# Sequence variants of a minibinder against cytochrome b561

Target, cytochrome b561: MSQGTHGFGRTTRALHWVMAVGIFGTFALGAYVARMEVGLSNLWLFGLHKTIGISLLALALLRLVWHRIAPPPGPLPGPPEWQMTLARVTHRAMYVFMLAVPVSGYAYASATGLDVLIFGRVTLPPIAPVSEAWEDALLLLHRTLTWTFLALVGLHVAGALKRALGARDGTLRRMLKG

Starting binder: EPTMAERLLELAVEALRDALDSGDADEVFEVAEQARQVLAEVNHDIVHAEGLIEELEALLEEYEASQ

Predicted starting complex, target first:
Amino acid sequence: MSQGTHGFGRTTRALHWVMAVGIFGTFALGAYVARMEVGLSNLWLFGLHKTIGISLLALALLRLVWHRIAPPPGPLPGPPEWQMTLARVTHRAMYVFMLAVPVSGYAYASATGLDVLIFGRVTLPPIAPVSEAWEDALLLLHRTLTWTFLALVGLHVAGALKRALGARDGTLRRMLKG
Amino acid sequence: EPTMAERLLELAVEALRDALDSGDADEVFEVAEQARQVLAEVNHDIVHAEGLIEELEALLEEYEASQ
Repeated sequence: MSQGTHGFGRTTRALHWVMAVGIFGTFALGAYVARMEVGLSNLWLFGLHKTIGISLLALALLRLVWHRIAPPPGPLPGPPEWQMTLARVTHRAMYVFMLAVPVSGYAYASATGLDVLIFGRVTLPPIAPVSEAWEDALLLLHRTLTWTFLALVGLHVAGALKRALGARDGTLRRMLKG
Repeated sequence: EPTMAERLLELAVEALRDALDSGDADEVFEVAEQARQVLAEVNHDIVHAEGLIEELEALLEEYEASQ
């Protein structure tokens, strides 16, 4: 019996839920930051959003590496092939966007002309030129990717709820019949 | 349309100038700290706003000399 395999499963769940909380938190903060006019007194909120976004990028990369070391269990039998295909495509897309969203945010922050300053102490190198055109384009890209990612998260949550309610309905039905 | 760095520099110059003219020591201290933060966060190698940066630095020097 491998305790390491069991402990890897707990680590995988922990990474998943930390990412989930972080994604919802940074989306809420990002939506607020998008509506505020960044000024002298609220610049720290932009800094906070950048810090959380880059931290989530690092965590997403860690999670990707973790999947190579401790691969997830094989698929469970049961759902129709079209549901399995949709779930796999959604999952793969979510991984792509989990990297693309924060990278696009990093690029946008670079184009603003402000240092990409993390935790108020670590300056990351810029990855995009400073100009009005780059700033506008990368903001549009980051927004578009972010809203698309939110839609994918919604599909993922809906699929998870459908499976959970279906399992409960089947259990309840079995109890009533038997 | 200025970049966010240019806009923040313009805001900092205006705010610090107004605060220095007001004579309110607490306001000047707060605005000076905000102005220093903007200067520290602006990437001086790639931002083309030397006039604004020089003006903000001069205002901060004026404040520090008055302390």

All structures and mutational effects were inferred by computation, and none was measured.

## Ile3 and Gln43

With isoleucine in place of Thr3 and glutamine in place of Asn43, predicted binding was far weaker than for the starting binder, which remained the running best. Both are loop positions. Thr3 had rested on target Ser131, while Asn43 had hydrogen-bonded to target Asp115 and, backbone to backbone, to Gly113. Longer glutamine may have suited this site poorly, but the variant could not be placed reliably.

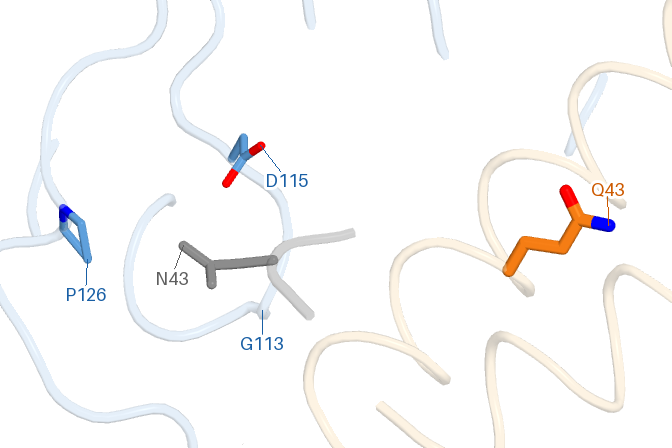
Glutamine (orange) in place of Asn43 (gray), overlaid on the earlier pose, near target Gly113, Asp115 and Pro126 (blue). Each close-up shows one of several predicted models, with close polar atoms joined by dashes; the text counts only contacts that most of the models share.

## Asp3 and Ala8

In the variant with aspartate in place of Thr3 and alanine in place of Leu8, predicted recognition was far poorer than in the running best. Leu8, in the first helix, had packed against target Val38, Gly39, Leu43 and Leu114. Lost hydrophobic bulk or a new charge near target Glu132 and Glu135 could have been responsible, although no dependable pose emerged.

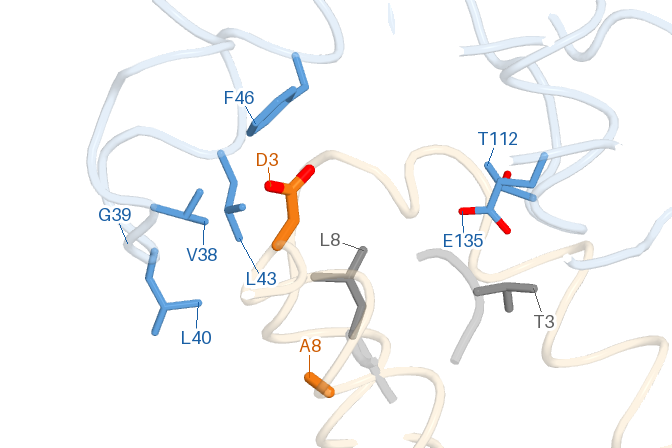
Aspartate in place of Thr3 and alanine in place of Leu8, with target Val38, Leu43 and Glu135.

## Phe37 and Pro47

Phenylalanine in place of Gln37 and proline in place of Val47 were assessed together, and predicted binding was stronger, making this the running best. Gln37, in the second helix, had lacked a steady partner, whereas the phenyl ring met hydrophobic target Leu43 and Trp44. This plausibly helped, although it was not tested alone. Proline gave up valine's contact with target Gly113, and binder Asn43 lost its bond to target Asp115.

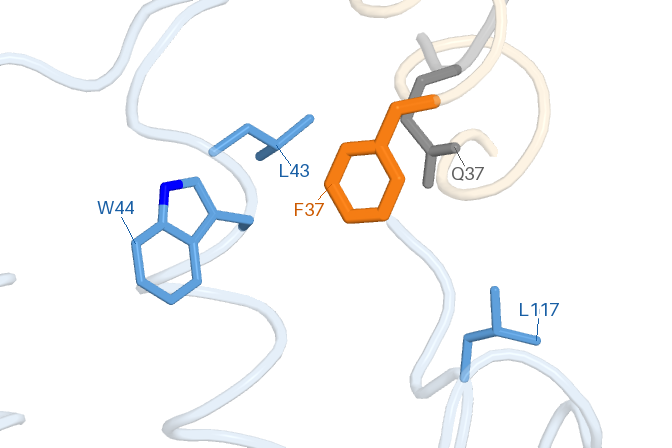
Phenylalanine in place of Gln37, with target Leu43, Trp44 and Leu117.

## Arg1, Ala8 and Met37

Arginine in place of Glu1, alanine in place of Leu8 and methionine in place of Phe37 left predicted binding about level with the running best, which was kept. Glu1 had faced the like charge of target Glu132; arginine formed salt bridges with Glu132, Glu135 and Asp136. Ala8 retained only target Leu114, and Met37 left target Leu43 and Trp44 to graze Leu117. Charge pairing may have offset the lost packing.

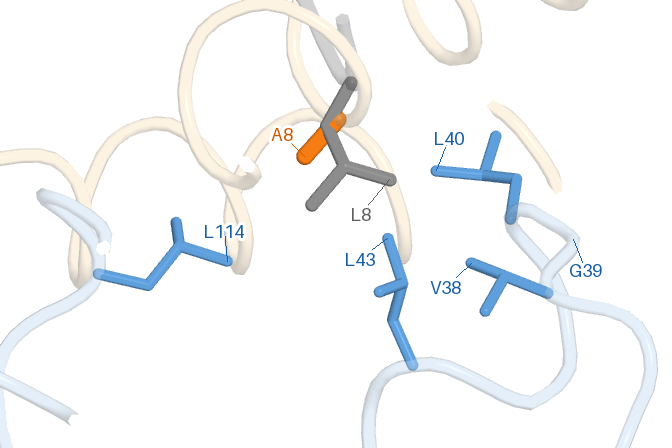
Alanine in place of Leu8, with target Val38, Leu43 and Leu114.

## Tyr4, Lys7 and Lys12

When tyrosine was put in place of Met4, and lysine in place of both Arg7 and Ala12, predicted recognition deteriorated sharply from the running best. In this first helix, Met4 had nestled among target Val38, Phe46, Thr112 and Leu114, Ala12 had touched target Leu40, and Arg7 had no stable contact. A rigid ring or a long charged chain may have fitted these nonpolar sites badly, but the pose was too uncertain to tell.

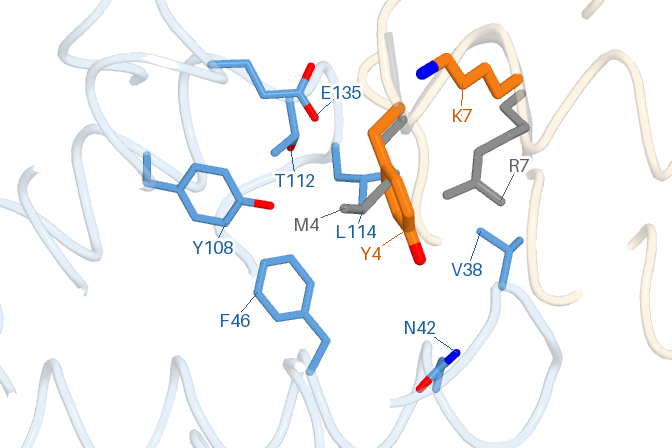
Tyrosine in place of Met4 and lysine in place of Arg7, with target Val38, Phe46 and Thr112.

## Ser1 and Asp46

With serine in place of Glu1 and aspartate in place of Ile46, predicted binding was about the same as for the running best, and neither was retained. Serine removed the like charge beside target Glu132 but scarcely reached it. Aspartate lay against target Val130 as isoleucine had, suggesting that this loop position did not need a hydrophobic residue.

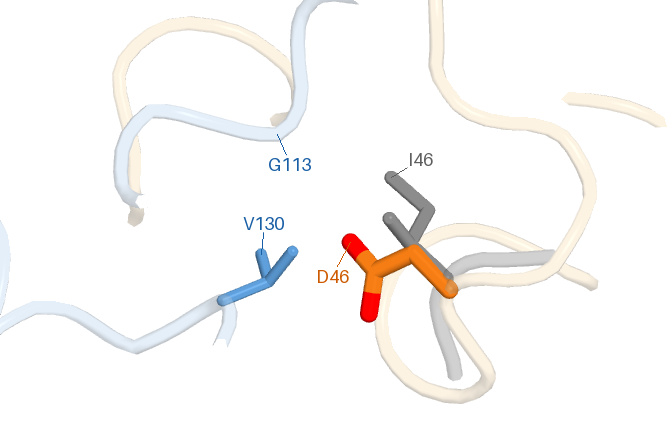
Aspartate in place of Ile46, with target Gly113 and Val130.

## Ile5, Tyr34 and Tyr42

In the variant with isoleucine in place of Ala5 and tyrosine in place of both Gln34 and Val42, predicted recognition was much poorer than in the running best. Ala5 had shared a backbone hydrogen bond with target Thr112 and lain against Gly113 and Leu114. Val42 had skimmed the same target loop, and Gln34 had touched target Leu40. Added bulk may have obstructed this close approach, though no trustworthy pose was obtained.

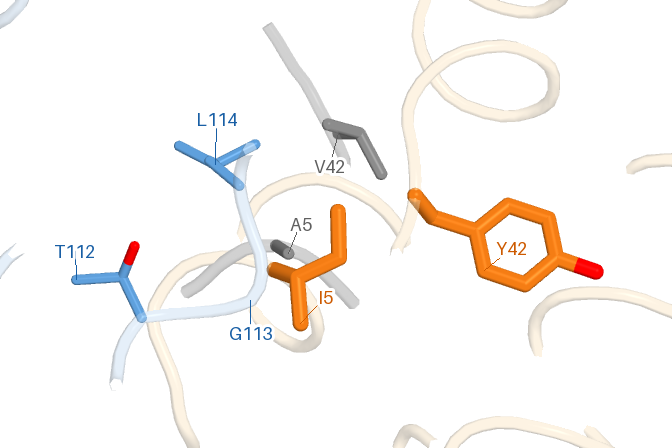
Isoleucine in place of Ala5 and tyrosine in place of Val42, with target Thr112, Gly113 and Leu114.

## Leu34 and Thr46

Leucine in place of Gln34 and threonine in place of Ile46 were assessed next, and predicted binding was on par with the running best, which stood. Leucine, like glutamine, contacted target Leu40. Threonine traded packing on target Val130 for a hydrogen bond to the Gly113 backbone, while binder Pro47 took over at Val130, perhaps evening out the exchange.

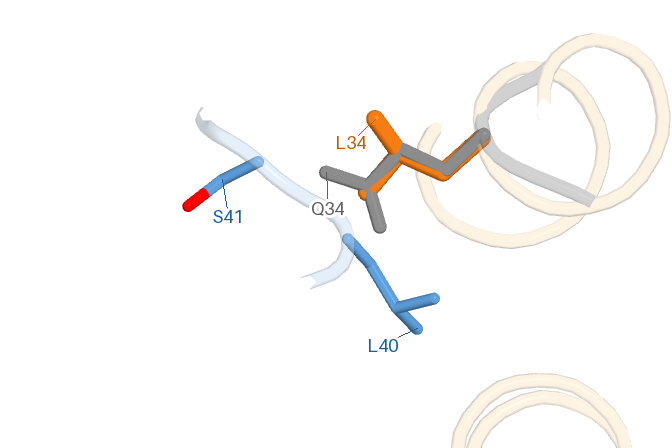
Leucine in place of Gln34, with target Leu40 and Ser41.

## Phe11, His34 and Leu43

Phenylalanine in place of Leu11, histidine in place of Gln34 and leucine in place of Asn43 greatly weakened predicted binding relative to the running best. Phe11 only brushed target Leu40, on which leucine had packed, while His34 kept that partner and added Ser41. Binder Leu43 preserved the backbone bond to target Gly113 but put a nonpolar group against Asp115. That mismatch or the poorly seated phenyl ring may have contributed.

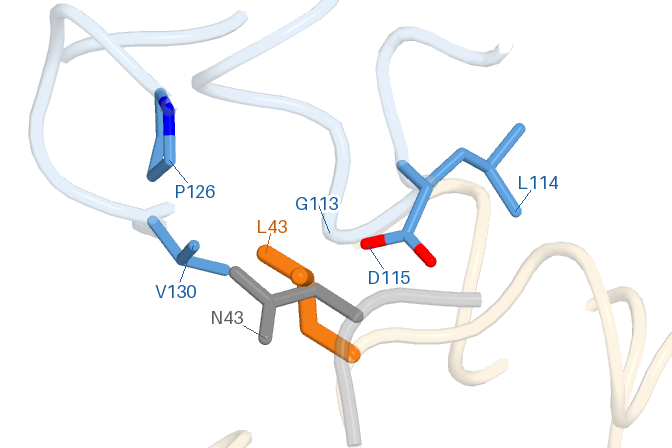
Leucine in place of Asn43, with target Gly113, Leu114 and Asp115.

## Lys7 and His37

When lysine was put in place of Arg7 and histidine in place of Phe37, predicted recognition continued essentially unaltered, and the running best was kept. Neither residue at position 7 held the target steadily. Histidine retained target Leu43 but lost Trp44, suggesting that the latter contact was dispensable.

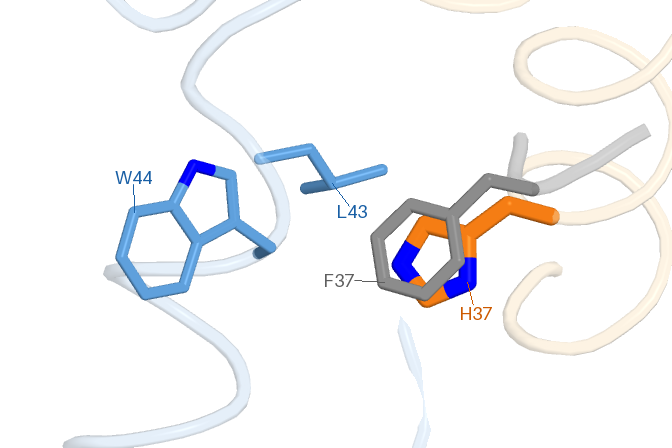
Histidine in place of Phe37, with target Leu43 and Trp44.

## Ser4, Val12 and Tyr41

With serine in place of Met4, valine in place of Ala12 and tyrosine in place of Glu41, predicted binding was far weaker than for the running best. Serine hydrogen-bonded to target Glu135 but vacated methionine's hydrophobic site, and binder Leu8 lost target Val38 and Gly39. Tyr41, in the second helix, replaced the salt bridge to target Lys50 with a hydrogen bond, while Val12 stayed on target Leu40. Lost packing and charge pairing were both plausible causes.

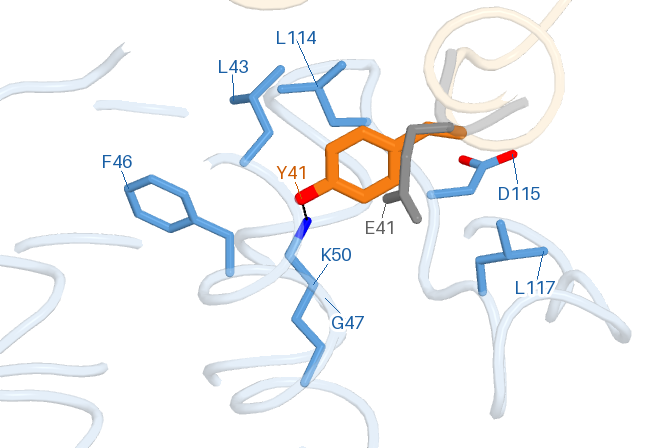
Tyrosine in place of Glu41, with target Leu43, Lys50 and Asp115.

## Ser1, Val3 and Arg40

In the variant with serine in place of Glu1, valine in place of Thr3 and arginine in place of Ala40, predicted recognition improved, giving a new running best. Threonine had touched only target Ser131; similarly sized, nonpolar valine also reached Thr112, Val130, Glu132 and Glu135. Arg40, in the second helix, lay against target Leu117, which alanine had hardly reached. Ser1 again barely met target Glu132 and had earlier accompanied no gain, so the added packing seemed the likelier cause.

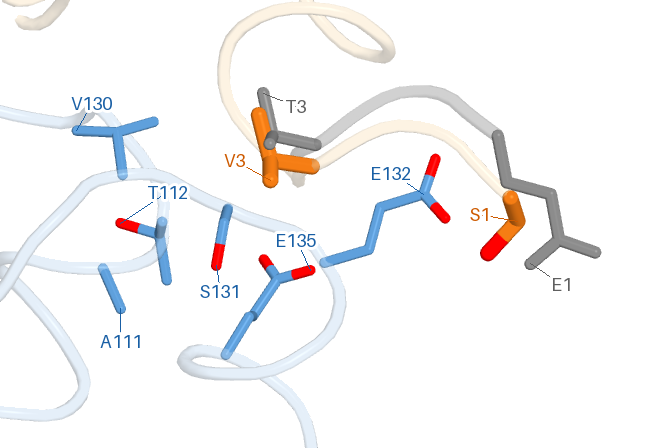
Valine in place of Thr3 and serine in place of Glu1, with target Thr112, Ser131 and Glu132.

## Glu11, Gln37 and Asp46

Glutamate in place of Leu11, glutamine in place of Phe37 and aspartate in place of Ile46 were assessed together, and predicted binding was stronger, so this became the running best. Glu11 kept target Leu40 and Asp46 kept target Val130, while Gln37 largely withdrew from target Leu43 and left Trp44. Elsewhere, binder Arg7 bonded to the target Val38 backbone, and binder Ala12 and Asn43 settled against target Leu40 and Gly113, respectively. These indirect gains may explain what the mutated residues' own contacts did not.

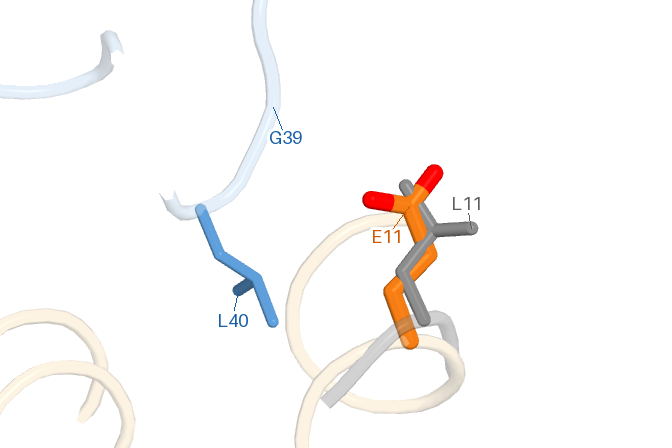
Glutamate in place of Leu11, with target Gly39 and Leu40.

## Leu5, Tyr11 and Glu46

Leucine in place of Ala5, tyrosine in place of Glu11 and glutamate in place of Asp46 greatly weakened predicted binding relative to the running best. Leu5 and Glu46 kept their predecessors' contacts, but Tyr11 only grazed target Leu40. The hydrogen bonds from binder Arg7 to target Val38 and from binder Asn43 to target Gly113 disappeared, suggesting that the larger side chains had shifted the binder.

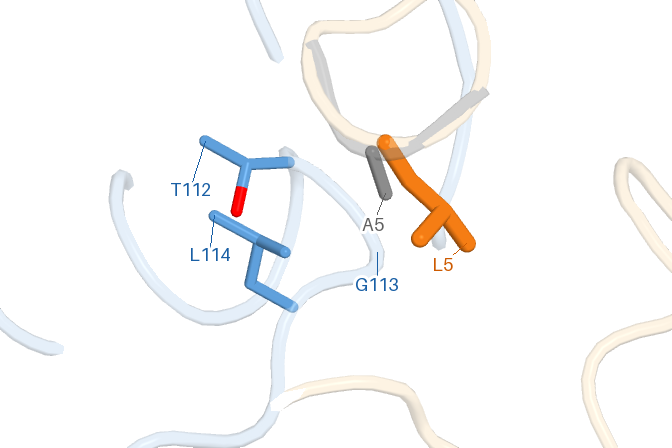
Leucine in place of Ala5, with target Thr112, Gly113 and Leu114.

## Lys11, Gln40 and Glu46

When lysine was put in place of Glu11, glutamine in place of Arg40 and glutamate in place of Asp46, predicted recognition deteriorated from the running best. Lysine left target Leu40 for a salt bridge with Glu37. Gln40, like arginine in the running best, met target Leu117 only lightly, and Glu46 stayed on target Val130. Binder Arg7 lost its bond to target Val38 and binder Asn43 its packing on target Gly113, losses that may have outweighed the salt bridge.

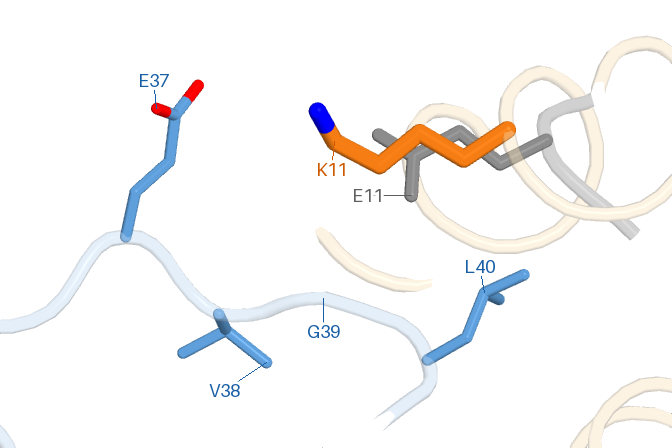
Lysine in place of Glu11, with target Glu37 and Leu40.

## The final design

The best design carried Ser1, Val3, Glu11, Arg40, Asp46 and Pro47, with Gln37 restored. Its interface was modelled with confidence, and its predicted binding was far stronger than that of the starting binder.

Final binder: SPVMAERLLEEAVEALRDALDSGDADEVFEVAEQARQVLREVNHDDPHAEGLIEELEALLEEYEASQ

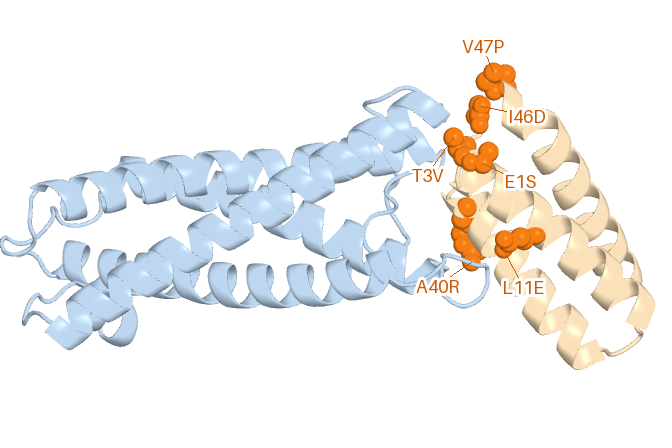
The final complex, with the target pale blue, the binder pale orange and side chains differing from the start as orange spheres.

## What the predictions favored

The predictions favored aliphatic side chains at the binder's N-terminal end: Val3 against target Thr112 and Val130, Met4 among target Val38, Phe46, Thr112 and Leu114, and Leu8 against target Val38, Leu43 and Leu114. The target loop from Thr112 to Asp115 was held through backbone hydrogen bonds from binder Ala5, Asn43 and Glu41, the last also pairing with target Lys50. Glu11, Ala12 and Gln34 covered target Leu40, and Arg7 bonded to the target Val38 backbone. Positions 1, 37 and 46 accepted varied chemistry.

The predictions disfavored variants that enlarged Ala5, replaced Met4, Glu41 or Asn43, put an aromatic residue or lysine at position 11, or carried glutamate at position 46. Because every mutation came with others, these individual preferences remain inferences.